Engineer: The target is a DUF2963 domain-containing protein from Candidatus Phytoplasma rubi: MFYQLDGKTIHYIDEYDKATSNIIKKTVYRLDGKTIDYAYEYDKKYRNMFKYIEYQPDGITFKEISEYDYDEEPITTTYYNLDGTISDIINF

The starting nanobody, numbered sequentially rather than by an antibody scheme, is: EVQLQASGGGLVQAGGSLRLSCAASRSLSDLRFMGWYRQAPGKQRELVASIISSGKTYYPDSVKGRFAISRDNAENTVYLQMNSLKPEDTAVYYCNTWTRGGGRFWGQGTQVTVSS

The two are predicted to dock like this:
């Protein structure tokens, strides 16, 4: 866990693959240290970021999911409505 | 880390034009994505234009044909030309970028106000 400037409130959590010790996920929290703001996902072998997830203010409902190729060029972005239905899909 | 500086907002009458600029602290060749977003009071932020490494652009239907994104690699700057502006285009406009290595960075907003 990594903390904000107060040293007590969670800023982000990094998760690692046990076999490779490579980062596989970073979850960033809002100022309350409890509500998820966004997350990145990484390939455990090639270490590239392949996914970005942004959450609505509730920290539960998706706002955006973006996917990336091995060179981290964008492939697809999906935007969501507050009710969890898809608002738009962009294919790059 | 990328620093983005958005500018060029202002007050304009309906039917008018504005050009927004987003200066990046890093070469545009290092960026995978540059996007212009807007947020009106009480609404969610929405993408209104983007350009990726290949130069391919995207616009939602609400602005297609009226907005044009472009880039100047020598100046490390991305532009948004906004034509035929409507009161509905009133919002704070933000630029955003994506770098290799898992970074998404936002600039400060610039206010665009379109009077009827």
């Amino acid at each position: 866990m990594f903390y904000q400037l107060d040293g007590k409130t969670i800023h982000y959590i990094d998760e690692y693959d046990k076999a490779t010790s490579n980062i596989i996920k970073k979850t960033v929290y809002r100022l309350d240290g409890k509500t998820i703001d966004y997350a990145y996902e990484y390939d455990k072998k090639y270490r590239n970021m392949f996914k970005y997830i942004e959450y609505q203010p509730d920290g539960i409902t998706f706002k955006e999911i973006s996917e990336y190729d091995y060179d981290e060029e964008p492939i697809t972005t999906t935007y969501y409505n507050l009710d969890g239905t898809i608002s738009d899909i962009i294919n790059f | 880390e990328v620093q983005l500086q958005a500018s060029g907002g202002g007050l304009v009458q309906a039917g008018g034009s504005l050009r927004l600029s987003c200066a990046a602290s890093r070469s545009l060749s290092d960026l995978r994505f540059m996007g212009w977003y807007r947020q009106a009071p009480g609404k969610q932020r929405e993408l209104v234009a983007s350009i990726i490494s290949s130069g391919k652009t995207y616009y939602p239907d609400s602005v297609k044909g009226r907005f044009a994104i472009s880039r100047d690699n020598a100046e490390n700057t991305v532009y948004l030309q906004m034509n035929s502006l409507k009161p509905e285009d009133t919002a704070v406009y933000y630029c955003n970028t994506w770098t290799r290595g898992g970074g998404r960075f936002w600039g400060q907003g610039t206010q665009v106000t379109v009077s009827s």

Analyst: All structures and changes in binding discussed here are computed, not measured.

Engineer: What does R32K do in the binder's CDR1?

Analyst: Predicted affinity is essentially unchanged. Lysine keeps the hydrogen bond to the target's D71 backbone and the salt bridge to E73, though not the bridge to D71. Either positive side chain seems to suit this acidic patch. The starting design remains the baseline.

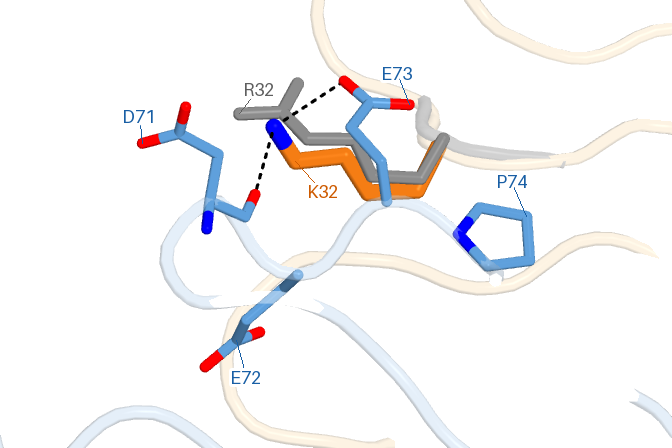
R32K beside target D71, E72 and E73, with the old side chain gray, the new one orange and target residues blue. The close-ups each come from a single predicted structure, whose polar contacts are dashed; the description keeps to bonds found in a majority of the models.

Engineer: And K56F+Y58F in CDR2?

Analyst: The pair is predicted to weaken binding sharply. In the baseline, K56 rests against target F92, while Y58 hydrogen-bonds to target D88 and leans on I90. Phenylalanine lacks the hydroxyl for that bond, but the variant cannot be placed reliably, and neither substitution can be singled out.

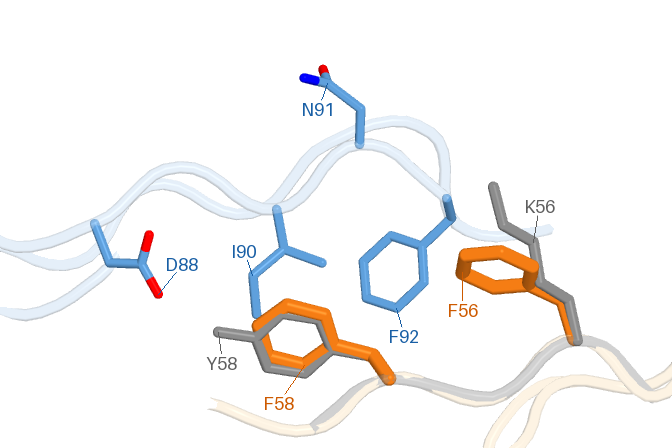
K56F+Y58F laid onto the baseline pose, near target D88, I90 and F92.

Engineer: What about S50K, also in CDR2?

Analyst: It performs about the same in silico. Serine only grazes target F92, whereas lysine hydrogen-bonds to the target's D71 backbone and pairs with E73. These contacts come in a different binding pose and bring no net gain, so the baseline stays.

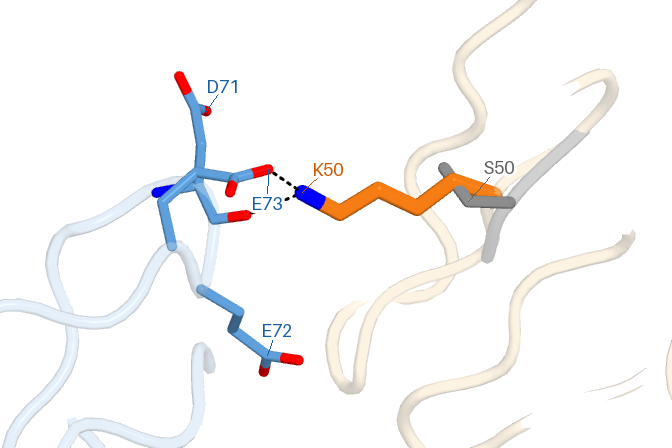
S50K near target D71, E72 and E73, with the old binder laid onto the new pose.

Engineer: How does R104T fare in CDR3?

Analyst: Predicted affinity falls steeply. The arginine lies against target Y52 and forms salt bridges with E54 and E64. Threonine is short and neutral, so it probably cannot replace those contacts, and no dependable pose emerges.

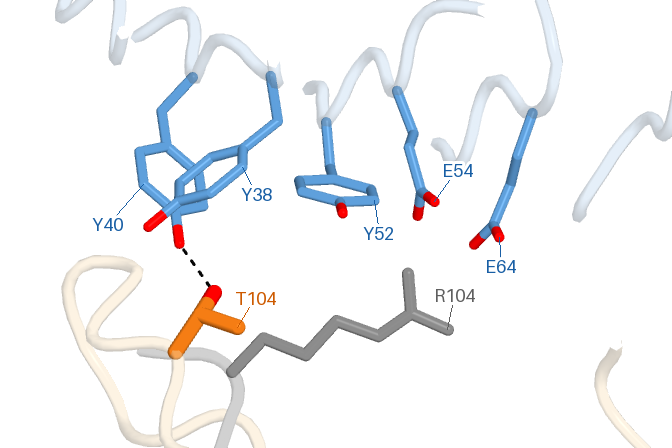
R104T among target Y40, Y52, E54 and E64.

Engineer: Suppose the design carries S53K+R104W.

Analyst: That is computed to be highly unfavorable, and its placement is uncertain. It removes both the CDR2 serine that hydrogen-bonds to target E73 and the arginine that pairs with target E54 and E64. Tryptophan offers bulk without charge, though either substitution could be responsible.

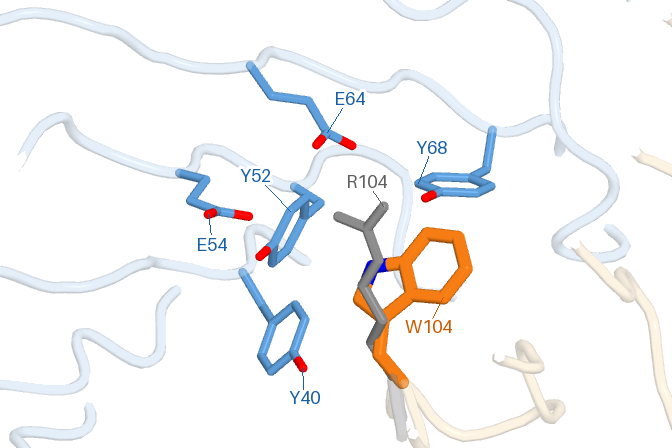
R104W near target Y40, Y52, E54 and E64.

Engineer: What about R104Q alone?

Analyst: It underperforms in silico. Glutamine merely brushes target Y40 and Y52, the salt bridges disappear, and framework Y37 loses its hydrogen bond to target Y79. Polarity alone appears insufficient beside these glutamates.

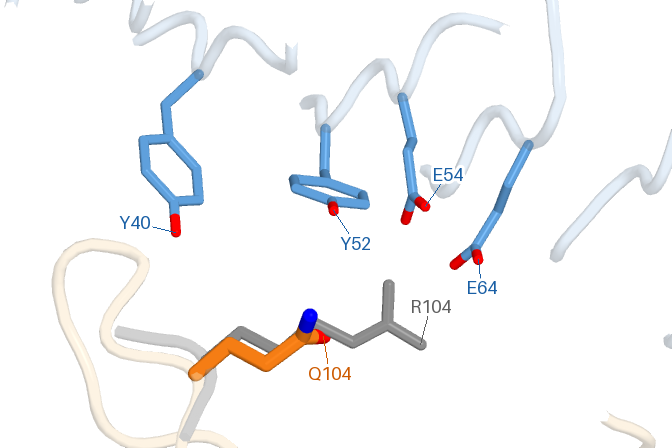
R104Q with target Y40, Y52, E54 and E64.

Engineer: What happens with F33Q in CDR1?

Analyst: It is predicted to strengthen binding, and it becomes the baseline. Phenylalanine sits against target F92, while glutamine settles against P74. A slimmer, polar side chain may fit better next to the acidic patch. The contacts don't fully explain the gain, since binder R32 loses its bridge to target E73 and binder W98 leaves target Y68.

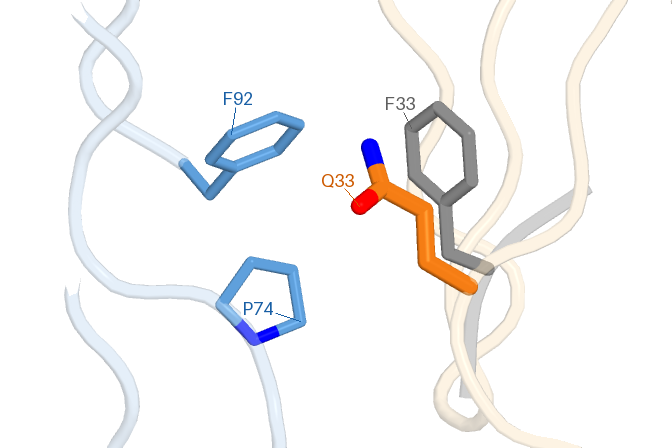
F33Q beside target P74 and F92.

Engineer: On that background, what does Y58K do?

Analyst: It is expected to reduce affinity greatly. The tyrosine's contacts with target D88 and I90 vanish, and the pose shifts, putting lysine against target E73 and P74. Framework Q44 also moves from target Q56 and L82 to Y79. This suggests the tyrosine helps hold the binder in position.

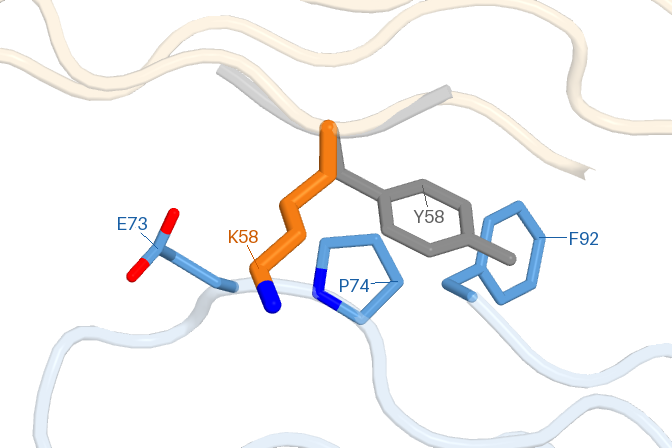
Y58K near target E73, P74 and F92, with the old binder laid onto the new pose.

Engineer: And Y58L+G101L, spanning CDR2 and CDR3?

Analyst: This design underperforms badly in silico, with no trustworthy pose. Besides the tyrosine, it replaces a glycine whose backbone hydrogen-bonds to target Y42 and E72. Leucine could restrict that backbone, but this design cannot separate the two effects.

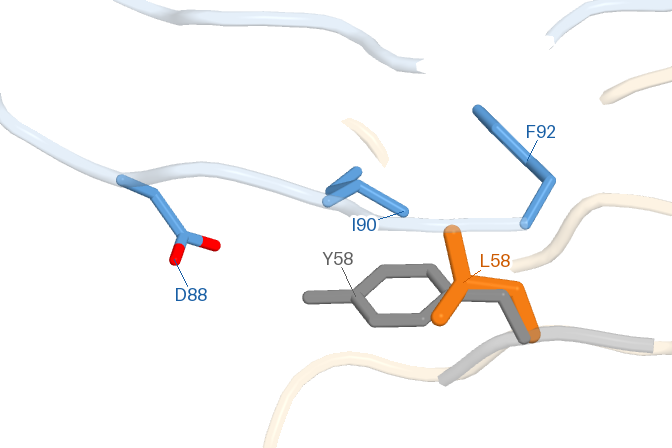
Y58L laid onto the baseline pose, near target D88, I90 and F92.

Engineer: What comes of W98V in CDR3?

Analyst: Predicted affinity drops a long way. Tryptophan spreads across target Y40, M49 and Y52, while valine scarcely reaches Y68. Binder R104 gains hydrogen bonds to target S66 and Y68 but loses its bridge to E54. This hydrophobic, aromatic surface probably needs a broad ring to cover it.

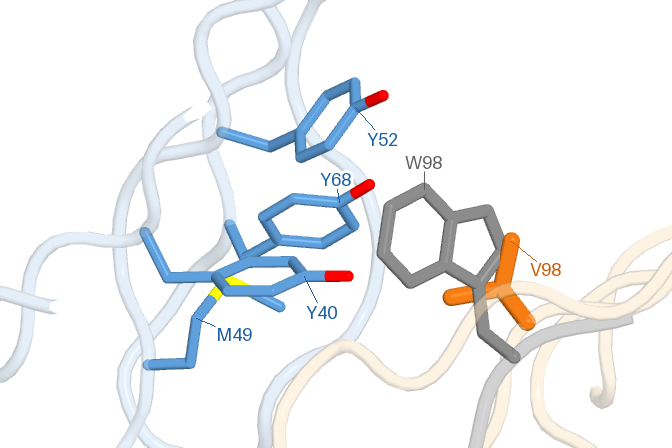
W98V among target Y40, M49, Y52 and Y68.

Engineer: How about G102L+G103A, further along that loop?

Analyst: Together they are computed to be strongly unfavorable. Both glycines have only glancing contact with the target. L102 adds a backbone hydrogen bond to target Y40 and touches Y42, while A103 adds nothing. However, binder W98 loses target Y40, and binder Q44 loses Q56 and L82, so the new contacts may displace more useful ones.

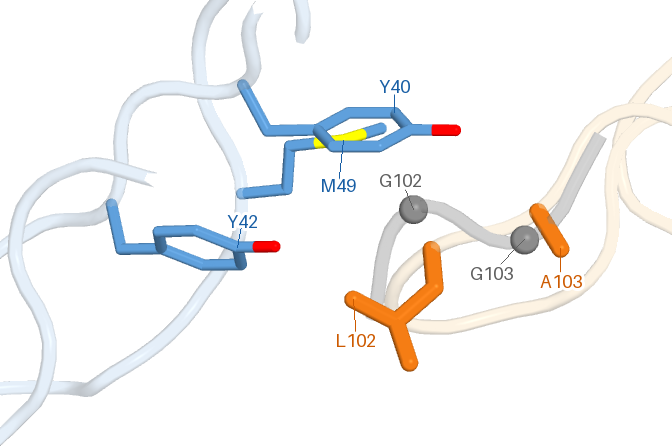
G102L+G103A near target Y40, Y42 and M49.

Engineer: What does Y58L do by itself?

Analyst: It is predicted to weaken binding severely, and the complex cannot be modelled with confidence. So this substitution is costly even without G101L. Leucine is hydrophobic but cannot hydrogen-bond to target D88, and it may fit I90 less well than a ring does.

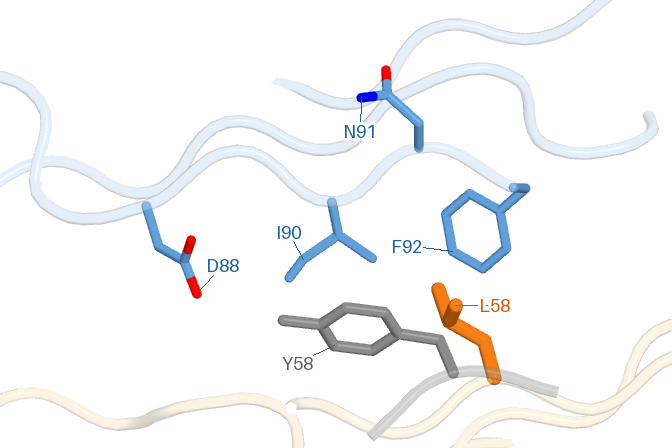
Y58L beside target D88, I90 and F92.

Engineer: And S50T+R100P?

Analyst: The combination is expected to reduce affinity. Threonine makes fuller contact with target F92 than serine does, and binder R32 regains target E72 and E73. But proline gives up the CDR3 arginine's salt bridge to target D71 and only skims E72. Lost charge or a stiffer loop could explain it, though neither substitution is isolated.

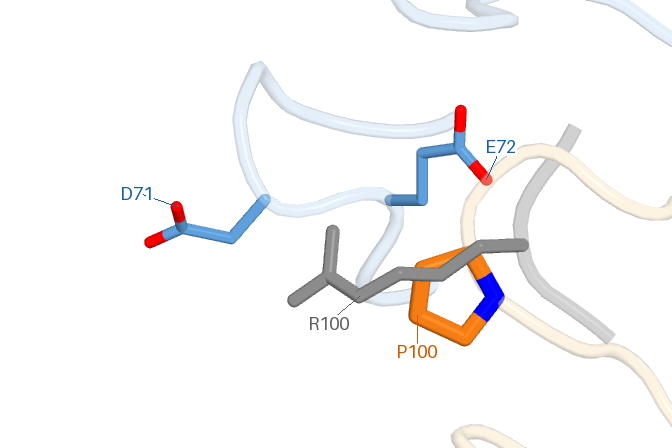
R100P beside target D71 and E72.

Engineer: What about R32N+R104M?

Analyst: Predicted affinity falls heavily, and the pose is unresolved. In the baseline, R32 hydrogen-bonds to the target's D71 backbone, while R104 bonds to target Y52 and bridges E54 and E64. Both replacements are neutral, which plausibly suits these acidic surroundings poorly.

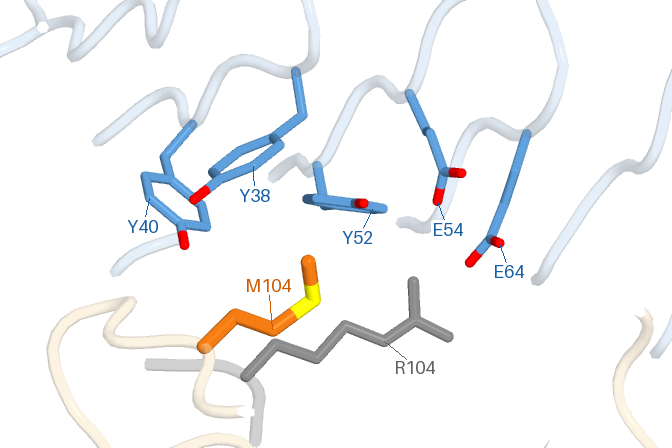
R104M among target Y40, Y52, E54 and E64.

Engineer: How does R100K+G102Q do in CDR3?

Analyst: It outperforms the baseline in silico, and both substitutions carry forward. Lysine keeps the bridge to target D71 and adds contact with E72, while glutamine only brushes target Y40 and M49. Binder R32 recovers target E72 and E73, and binder Y37 nestles against Y79, although binder G101 and R104 lose target Y42 and E54, respectively. The gain may reflect an overall adjustment, and neither substitution can take sole credit.

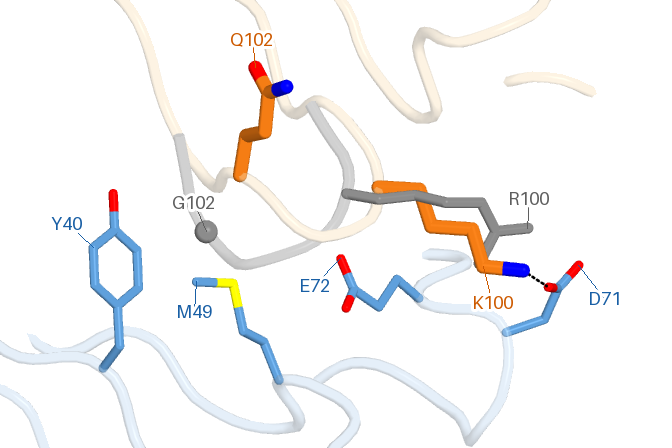
R100K+G102Q near target Y40, M49, D71 and E72.

Engineer: What does T99Y do in the same loop?

Analyst: It is computed to be favorable and joins the baseline. Threonine and tyrosine both hardly touch target E72, so direct contacts don't explain this. The ring might support the loop's shape, but that is conjecture.

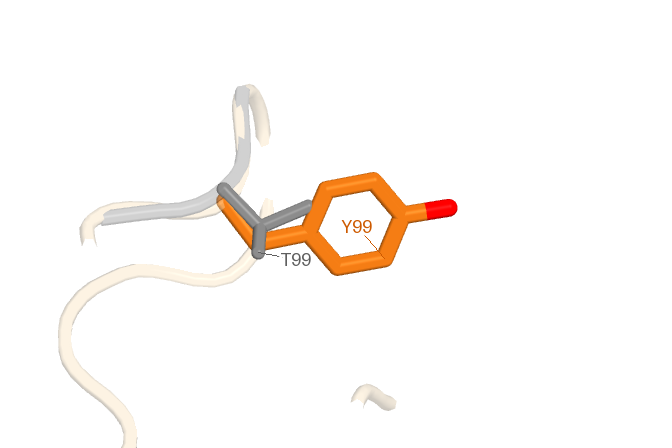
T99Y, with no target residue close enough to be drawn.

Engineer: And R32H in CDR1?

Analyst: It is expected to reduce affinity substantially. Histidine keeps the bond to the target's D71 backbone, still lies against E72 and E73, and hydrogen-bonds to E73. What disappears is the salt bridging to D71 and E73. Histidine is mostly neutral, so together with the earlier tolerance of lysine, this points to positive charge as the important feature.

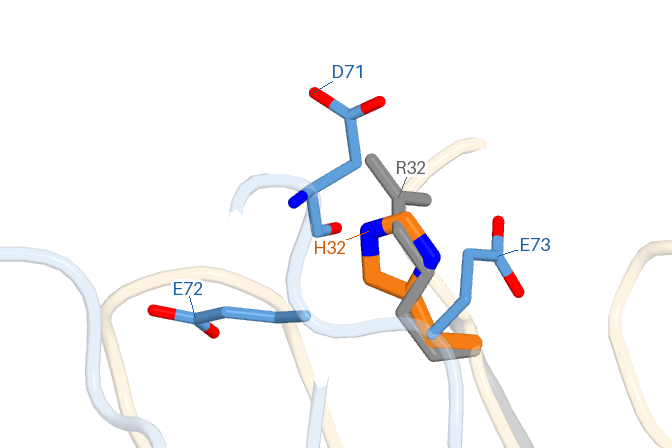
R32H beside target D71, E72 and E73.

Engineer: What happens with G103L in CDR3?

Analyst: It is predicted to weaken binding by a wide margin. Glycine just grazes target Y40 and M49, whereas leucine presses against K26 and Y40. Binder R104 regains target E54 but loses its hydrogen bond to Y68, and binder W98 loses one to E72. The loop may need glycine's small size or flexibility here.

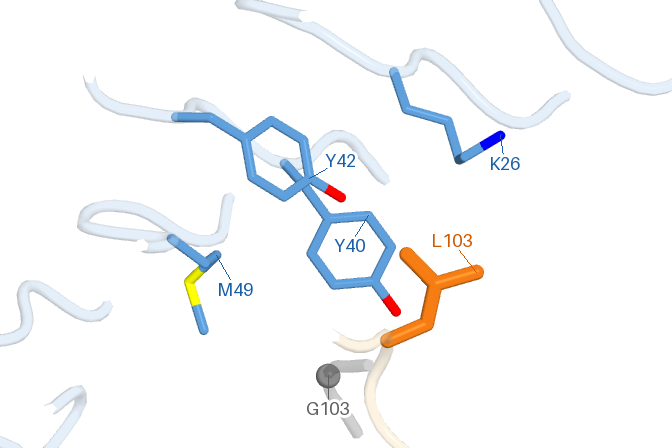
G103L among target K26, Y40, Y42 and M49.

Engineer: How does R32L+R104Q fare?

Analyst: It underperforms markedly in silico. Leucine retains only contact with target E72, losing the bonds to D71 and E73. Glutamine keeps the backbone hydrogen bond to target Y40 and contact with Y52, but loses E64 and Y68. Binder K100 also parts from target D71, and binder Y37 no longer bonds to Y79. Again, removing positive charge is a likely cause.

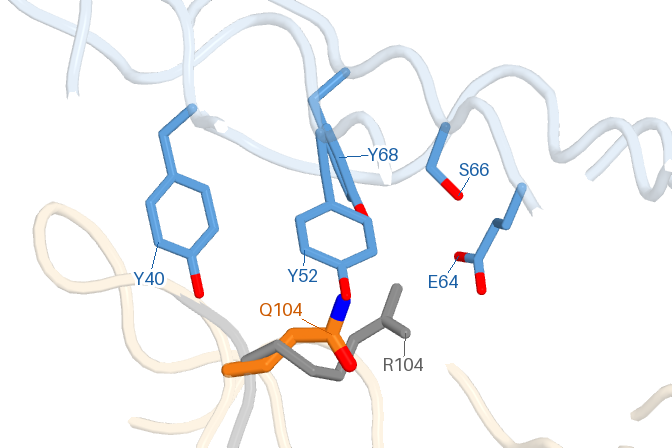
R104Q near target Y40, Y52, E64 and Y68.

Engineer: Which design comes out best overall?

Analyst: The one carrying F33Q+T99Y+R100K+G102Q. It is predicted to bind far more strongly than the starting design, with a confidently modelled interface. Its sequence is: EVQLQASGGGLVQAGGSLRLSCAASRSLSDLRQMGWYRQAPGKQRELVASIISSGKTYYPDSVKGRFAISRDNAENTVYLQMNSLKPEDTAVYYCNTWYKGQGRFWGQGTQVTVSS

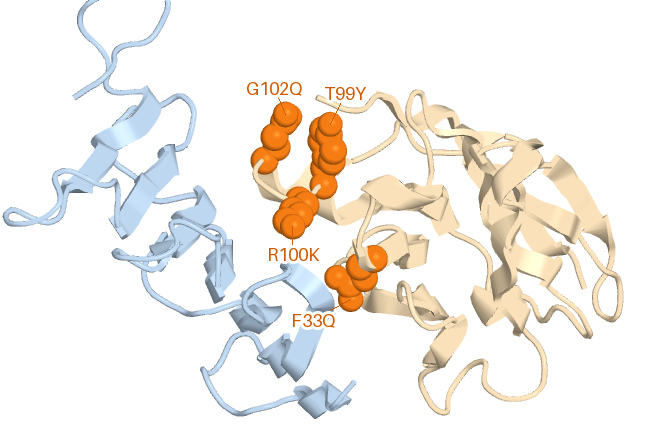
The whole final complex, with the target pale blue, the binder pale orange and side chains that differ from the start as orange spheres.

Engineer: So what does this target want from a binder?

Analyst: The predictions favor positive charge facing its acidic residues: arginine or lysine at binder positions 32 and 100 for target D71 and E73, and arginine at 104 for target E64 and the nearby tyrosines. They also favor two aromatic anchors, binder W98 across target Y40, M49, Y52 and Y68, and binder Y58 against target I90 with its hydrogen bond to D88.

Glutamine is preferred to phenylalanine at binder position 33, where it ends up touching target P74 and hydrogen-bonding to Y68. Tyrosine is preferred at 99, for unclear reasons, while Q102 is supported only alongside K100.

The predictions argue against neutralizing binder positions 32 or 104, shrinking W98, replacing Y58 or adding bulk at G103. Extra contacts seem to offer little when they disturb these anchors.